A tryptophan in a short helix, flanked by leucine and phenylalanine, is the landmark of this site on a bacterial DUF2442 domain-containing protein.

The target sequence is: MIDVEVTDDELIVGLADGRVISAPLLWFPRLSYGTVAERNNFVIQRTSIHWPDLDEDIGVETLLLGRGLGERPESFQRWLEQRNKIYA

The starting design, a helical minibinder of 94 residues, is: SLENLSAEELADLIINGNLSREEKRKVLDVLIDKIAPINPGYALSYGVRLASIAGDKDVAEILVELLKEKFPNLKDEIDRKIKEKAIKTIEKQQ

The predicted pose of the binder on its target:
Amino acid sequence: MIDVEVTDDELIVGLADGRVISAPLLWFPRLSYGTVAERNNFVIQRTSIHWPDLDEDIGVETLLLGRGLGERPESFQRWLEQRNKIYA
Amino acid sequence: SLENLSAEELADLIINGNLSREEKRKVLDVLIDKIAPINPGYALSYGVRLASIAGDKDVAEILVELLKEKFPNLKDEIDRKIKEKAIKTIEKQQ
Repeated sequence: MIDVEVTDDELIVGLADGRVISAPLLWFPRLSYGTVAERNNFVIQRTSIHWPDLDEDIGVETLLLGRGLGERPESFQRWLEQRNKIYA
Repeated sequence: SLENLSAEELADLIINGNLSREEKRKVLDVLIDKIAPINPGYALSYGVRLASIAGDKDVAEILVELLKEKFPNLKDEIDRKIKEKAIKTIEKQQ
């Protein structure tokens, strides 16, 4: 991965071989719920993208192959509850 | 009863259960009641992925209807996100 863009509606990734792939942002609840600043604060890694403010990691394999139902409800609920404690 | 099942157990019934449309609606109604209170946007995301895995038009239609019914203030946002996905797919094919 060499380029990453997060819009209000998509995660867009440019690959080293010139391909551009995108996925709907709604597939990634933490990105969808996060602020624009949080979405834009990412680190490009060898095979994944990391968002430290959201504690989110999205692998290239997930973008290329798609994987199941995504984040489990209990996992998202725990993340959301922890986030709400900080902002309360 | 269905209310005692986890979200994943309910999803498994949809994917593997060979249910009628009426049975799918009952299962999906319970599923949405279970997960939408966390966040309605999360429930939409979960439902879209469930419909895709099931490969099932009835599931997709019922999920959209139930979310609009349970959250009528989000009806336009739900429609917009579905339409935007279709439009963006076309734009990338040019």

That tryptophan is the target's Trp27. Binder helix 3 lies against it and Leu26, and reaches the target loop running from Arg67 to Arg72. Binder helix 2 meets the target helix bearing Pro73, Phe76 and Gln77, while helices 1 and 5 form salt bridges to the target's Arg72 and Asp9, respectively.

All structures and binding outcomes here are computed predictions, not measurements. Each step alters the best design so far, called the reference, and is compared with it.

The first step, I38K, appears detrimental to predicted binding. Ile38, in binder helix 2, rests against the target's Pro73, Phe76 and Gln77, and with lysine there the binder can no longer be placed reliably. A charge is probably unwelcome on this largely nonpolar patch. The starting design remains the reference.

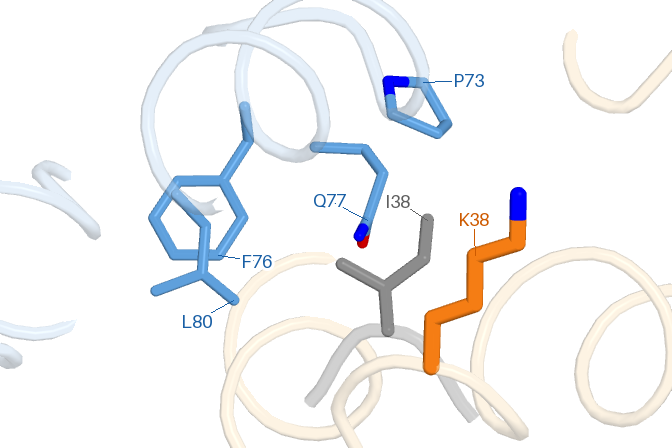
I38K beside target Pro73, Phe76, Gln77 and Leu80, with the old side chain gray, the new one orange and target residues blue. Dashes in these pictures mark polar contacts in a single prediction; the text counts only contacts that most of the models share.

I38F likely gives a looser binder than the reference in the model, and is dropped. Again there is no dependable arrangement to inspect. Since phenylalanine is nonpolar too, I suspect the target's Pro73 patch selects for size and shape as well as hydrophobicity.

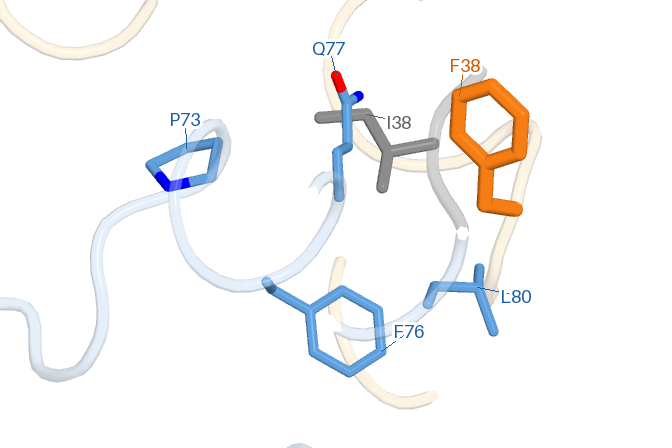
I38F with target Pro73, Phe76, Gln77 and Leu80.

My read on V48S is a probable gain in predicted affinity. In binder helix 3, valine leans on the target's Leu26, whereas serine hydrogen-bonds to Trp27. Tryptophan has a polar ring NH despite its greasy bulk, so a small hydroxyl may suit this spot better than more hydrocarbon. V48S joins the reference.

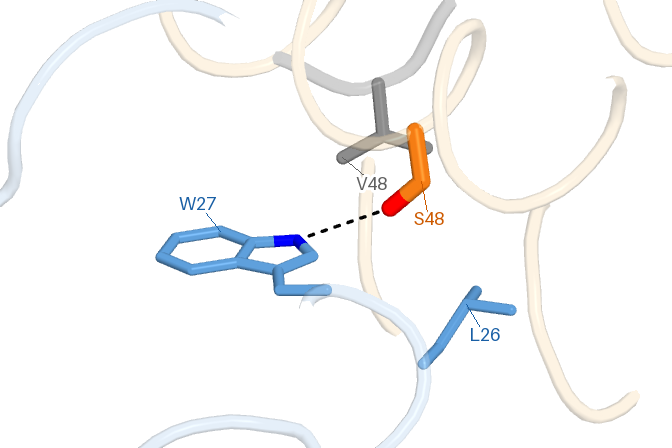
V48S next to target Leu26 and Trp27.

Think of L50V as an upgrade to modelled binding. The shorter helix 3 side chain only grazes the target's Leu69, against which leucine had packed, but binder Ala11 now meets Leu69 instead. Binder Arg49 also loses its hydrogen bond to the target's Arg67 backbone. Trimming position 50 may let Leu69 settle toward binder helix 1. The substitution is kept.

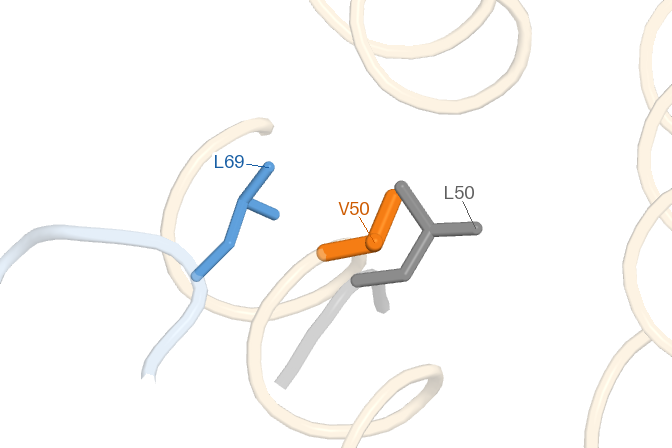
L50V alongside target Leu69.

With S45M applied, binding is expected to be greatly reduced, so serine stays. Binder Ser45 sits against the target's Leu26 and hydrogen-bonds to its backbone, while the methionine version yields no trustworthy complex. Methionine lacks the hydroxyl and is probably too long for such a close approach.

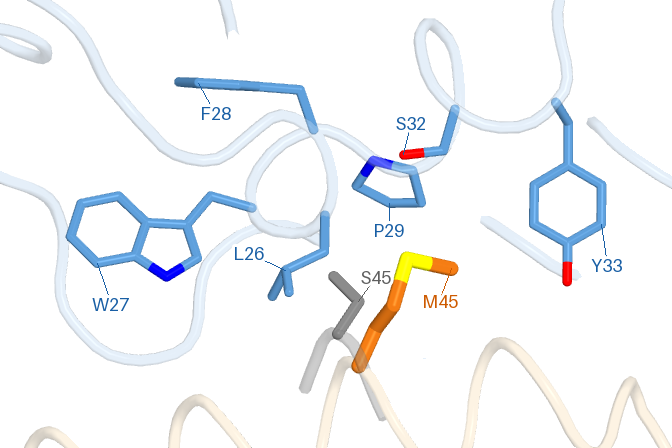
S45M amid target Leu26, Trp27, Phe28, Pro29, Ser32 and Tyr33.

The L44Y variant is predicted to bind far worse and is set aside. Leu44, in binder helix 3, only brushes the target's Leu26, yet tyrosine leaves the binder's placement uncertain. So faint a contact does not explain the loss, though the larger ring could crowd the interface or the binder's own fold.

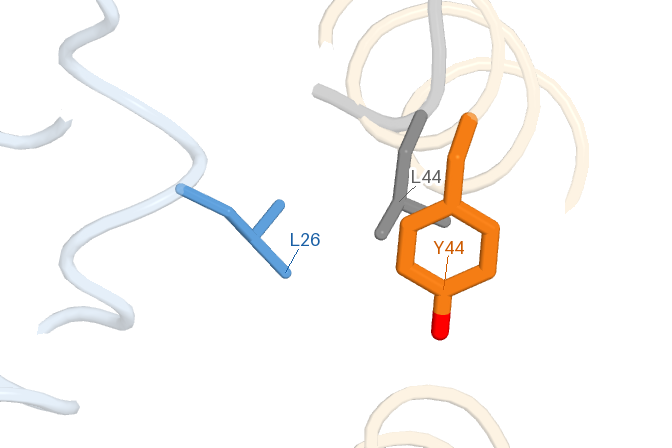
L44Y near target Leu26.

E8A appears strongly detrimental to computed binding. Glu8, in binder helix 1, forms a salt bridge with the target's Arg72 while lying near the like-charged Glu74. Alanine makes no lasting contact. The bridge seems to be worth much more than any relief from repulsion, and Glu8 is retained.

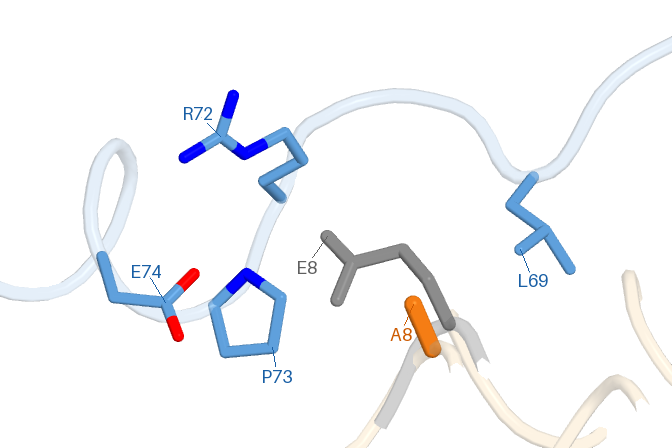
E8A with target Leu69, Arg72, Pro73 and Glu74.

For A7T/A11D, the prediction is a much looser binder than the reference, and neither substitution is kept. Binder Ala7 skims the target's Pro73 and Ala11 lies against its Leu69; after the change, no clear binding arrangement emerges. A carboxylate beside Leu69 is a plausible cause, but the two effects cannot be separated.

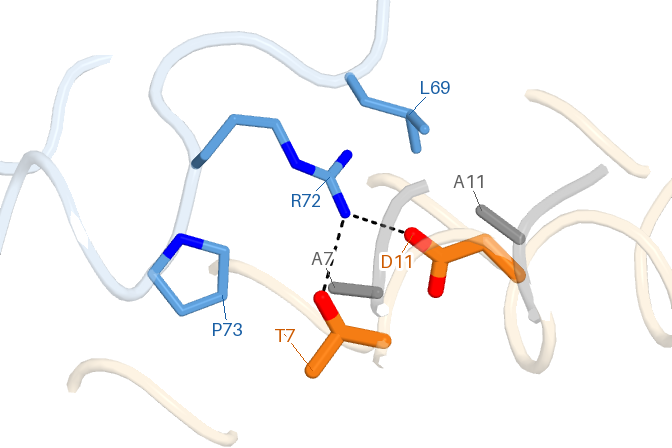
A7T/A11D beside target Leu69, Arg72 and Pro73.

I read R49K/I78Q as a large gain in predicted affinity. Binder Arg49 hydrogen-bonds to the target backbone at Trp27 and Gly68 and lies along Trp27, Leu69 and Gly70. Lysine both packs against Trp27 and Leu69 and bonds to their backbones. In binder helix 5, Ile78 has no consistent partner, whereas glutamine bonds to the target's Ser32 backbone and rests on Tyr33.

The binder also shifts. Its Asn39 gains a hydrogen bond to the target's Tyr33 and packing with Phe76 and Leu80, while its Ile38 leaves Phe76. A broader hold around Tyr33 may be the benefit, though neither substitution can be credited alone. Both enter the reference.

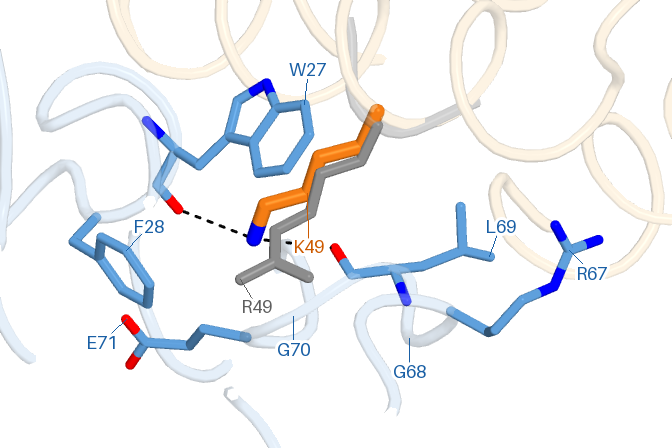
R49K among target Trp27, Phe28 and the loop from Arg67 to Glu71.

K85M amounts to a major downgrade in modelled binding. In the reference, Lys85 of binder helix 5 forms salt bridges with the target's Asp8 and Asp9 and bonds to the Asp8 backbone. Methionine turns to the target's Leu26 instead. Some contacts appear elsewhere, but binder Glu8 and Ala11 lose their target partners, Arg72 and Leu69. The acidic pair probably needs a positive charge opposite it, and lysine stays.

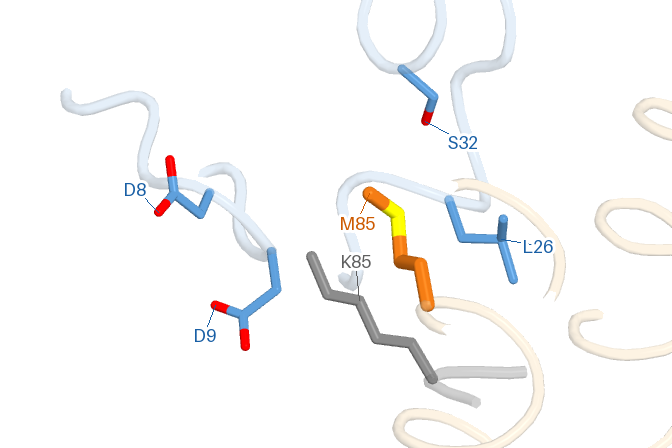
K85M with target Asp8, Asp9, Leu26 and Ser32.

With A86F in place, predicted binding falls sharply, and the reference stands. Alanine and phenylalanine alike make only glancing contact with the target's Leu26 from helix 5. Elsewhere, binder Gly41 loses a backbone hydrogen bond to target Tyr33, and binder Ala7 gains packing against target Pro73. These changes do not readily account for so large a drop.

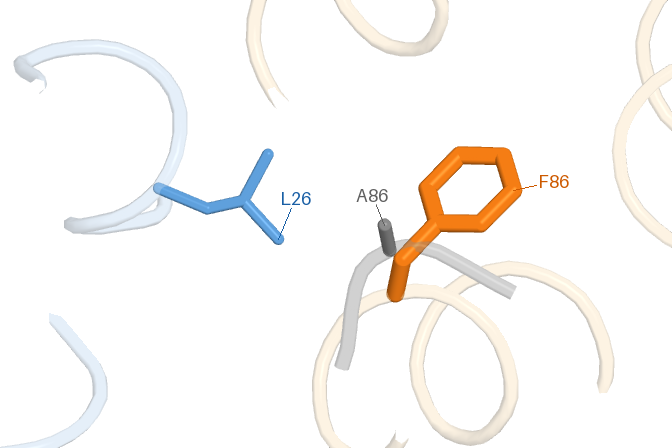
A86F near target Leu26.

The S45K variant is computed to bind much worse and is discarded. As with methionine, serine's bond to the target's Leu26 backbone gives way to a complex that cannot be modelled with confidence. Lysine can donate hydrogen bonds, but presumably has no room to do so here.

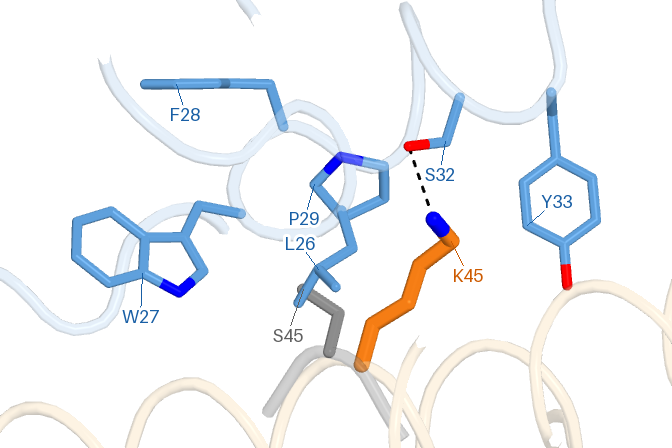
S45K amid target Leu26, Trp27, Phe28, Pro29, Ser32 and Tyr33.

K49I looks detrimental to predicted binding. Isoleucine keeps the packing against the target's Trp27 and Leu69 and adds Arg67, but cannot make lysine's hydrogen bonds to the target backbone. This position seems to prefer a flexible hydrocarbon stem with a polar tip, so Lys49 remains.

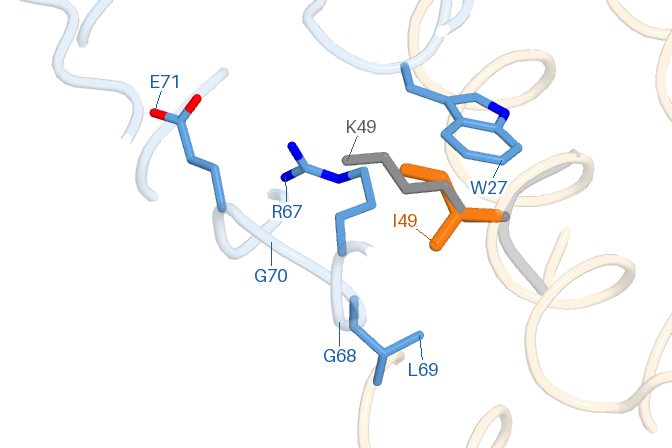
K49I beside target Trp27 and the loop from Arg67 to Glu71.

K85V is expected to leave the binder far looser than the reference, and is not kept. Like methionine, valine touches the target's Leu26 and gives up Asp8 and Asp9. New contacts, including binder Tyr42 against target Arg72, do not compensate. That long and short nonpolar side chains both fare badly points to the missing amino group.

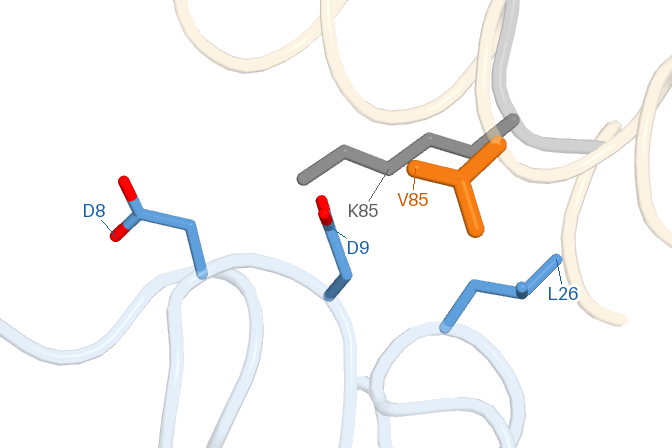
K85V with target Asp8, Asp9 and Leu26.

My reading of K49P/A86I is a large loss in computed affinity. Proline forfeits lysine's hold on the target's Trp27 and Leu69, although isoleucine meets Leu26 more fully than alanine does. The binder shifts, its Glu8 parting from target Arg72 and its Ile38 from target Pro73. Proline may well distort helix 3, but added bulk at position 86 has also hurt, so either could contribute. Both are dropped.

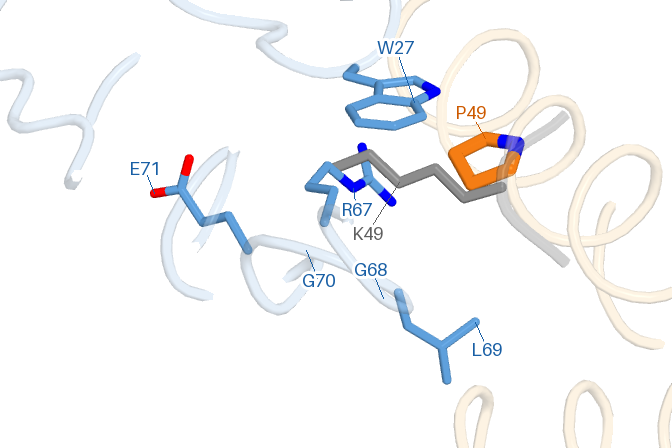
K49P beside target Trp27 and the loop from Arg67 to Glu71.

Think of S45A as a steep downgrade to predicted binding. Alanine still nestles against the target's Leu26 but cannot bond to its backbone, and binder Asn39 loses packing with target Tyr33 and Leu80. Crowding can hardly be the problem here, which suggests that the hydroxyl itself matters. Ser45 stays.

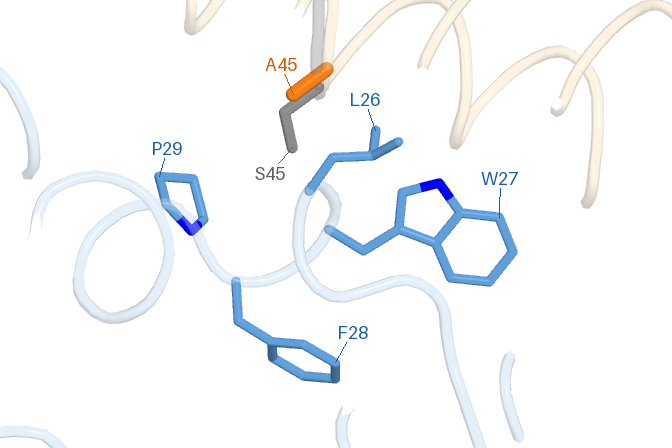
S45A with target Leu26, Trp27, Phe28 and Pro29.

With E8D/A11Q applied, modelled binding is greatly reduced, and the pair is rejected. Neither new side chain holds on to the target, so the Arg72 salt bridge and Ala11's packing against Leu69 both go. Binder Ile35 also leaves target Pro73. Aspartate may be too short and glutamine too large, but this step cannot apportion the loss.

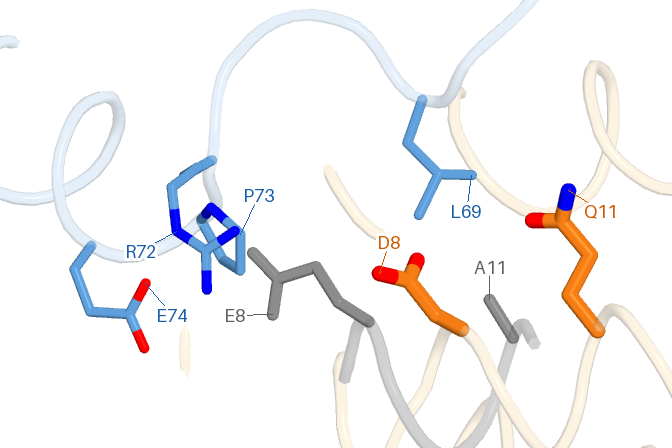
E8D/A11Q near target Leu69, Arg72, Pro73 and Glu74.

The N39S variant is predicted to bind better and becomes the reference. In the loop between binder helices 2 and 3, serine keeps asparagine's hydrogen bond to the target's Tyr33 but sheds its packing with Tyr33, Phe76 and Leu80. Binder Ile38 regains Phe76, and binder Gln78 and Ile82 close in on target Ser32. The smaller residue may let these neighbours seat more snugly.

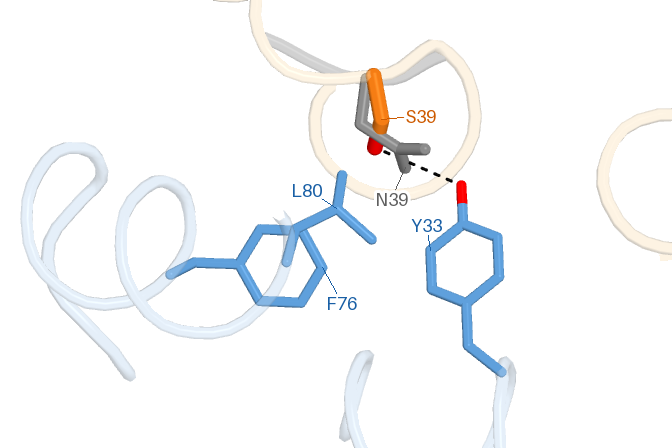
N39S with target Tyr33, Phe76 and Leu80.

K83Y appears inconsequential for predicted binding, so the reference is unchanged. Neither side chain engages the target consistently from this helix 5 position. Binder Ile53 loses packing with target Arg67, and binder Lys85 its salt bridge to target Asp8, at no evident cost.

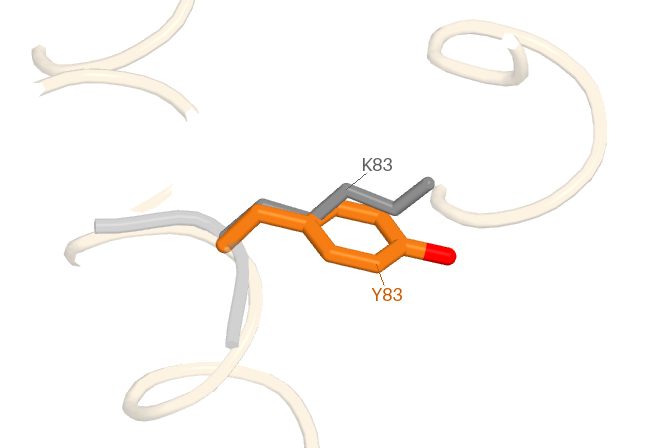
K83Y on the binder, with no target residue near enough to draw.

The best design overall carries N39S/V48S/R49K/L50V/I78Q. It is predicted to bind far better than the start, with a confidently modelled interface.

Its sequence is: SLENLSAEELADLIINGNLSREEKRKVLDVLIDKIAPISPGYALSYGSKVASIAGDKDVAEILVELLKEKFPNLKDEQDRKIKEKAIKTIEKQQ

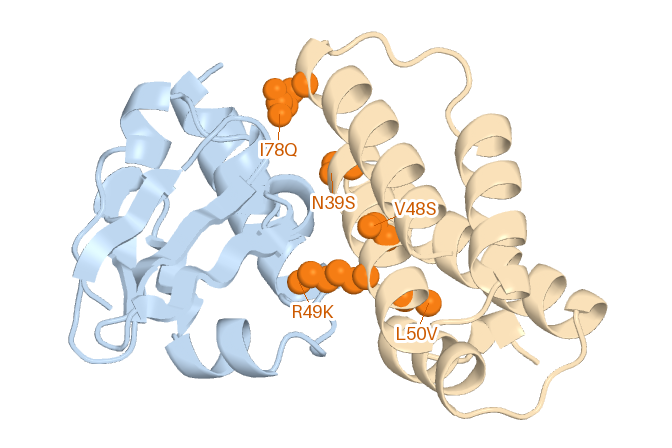
The final complex, with the target pale blue, the binder pale orange and side chains that differ from the start as orange spheres.

For this target, the predictions favor a central binder helix that mixes packing with small, well-placed polar groups. Binder Tyr42 covers the target's Pro29, Pro73 and Phe76, while Tyr46 and Ile53 meet its Leu69. Serine is favored at position 45 for the target's Leu26 backbone and at 48 for its Trp27. At 49, lysine lies against Trp27 and Leu69 and does better than isoleucine, although its backbone hydrogen bonds are not evident in the final model. Modest side chains suit the other positions around the target's Leu69, with valine at 50 and alanine at 11.

Beyond that helix, the predictions favor isoleucine at 38 on the target's Pro73 and Phe76 patch, and hydrogen-bonding partners for its Ser32 and Tyr33, supplied by binder Ser39, Gln78, Asp79 and the Gly41 backbone. They also favor complementary charges, with glutamate at 8 facing the target's Arg72 and lysine at 85 facing its Asp8 and Asp9. They argue against removing those charges or the hydroxyl at 45, placing lysine or phenylalanine at 38, and adding aromatic bulk at 44 or 86. Proline within helix 3 and larger polar residues at 11 also look risky, though these appear only in paired substitutions.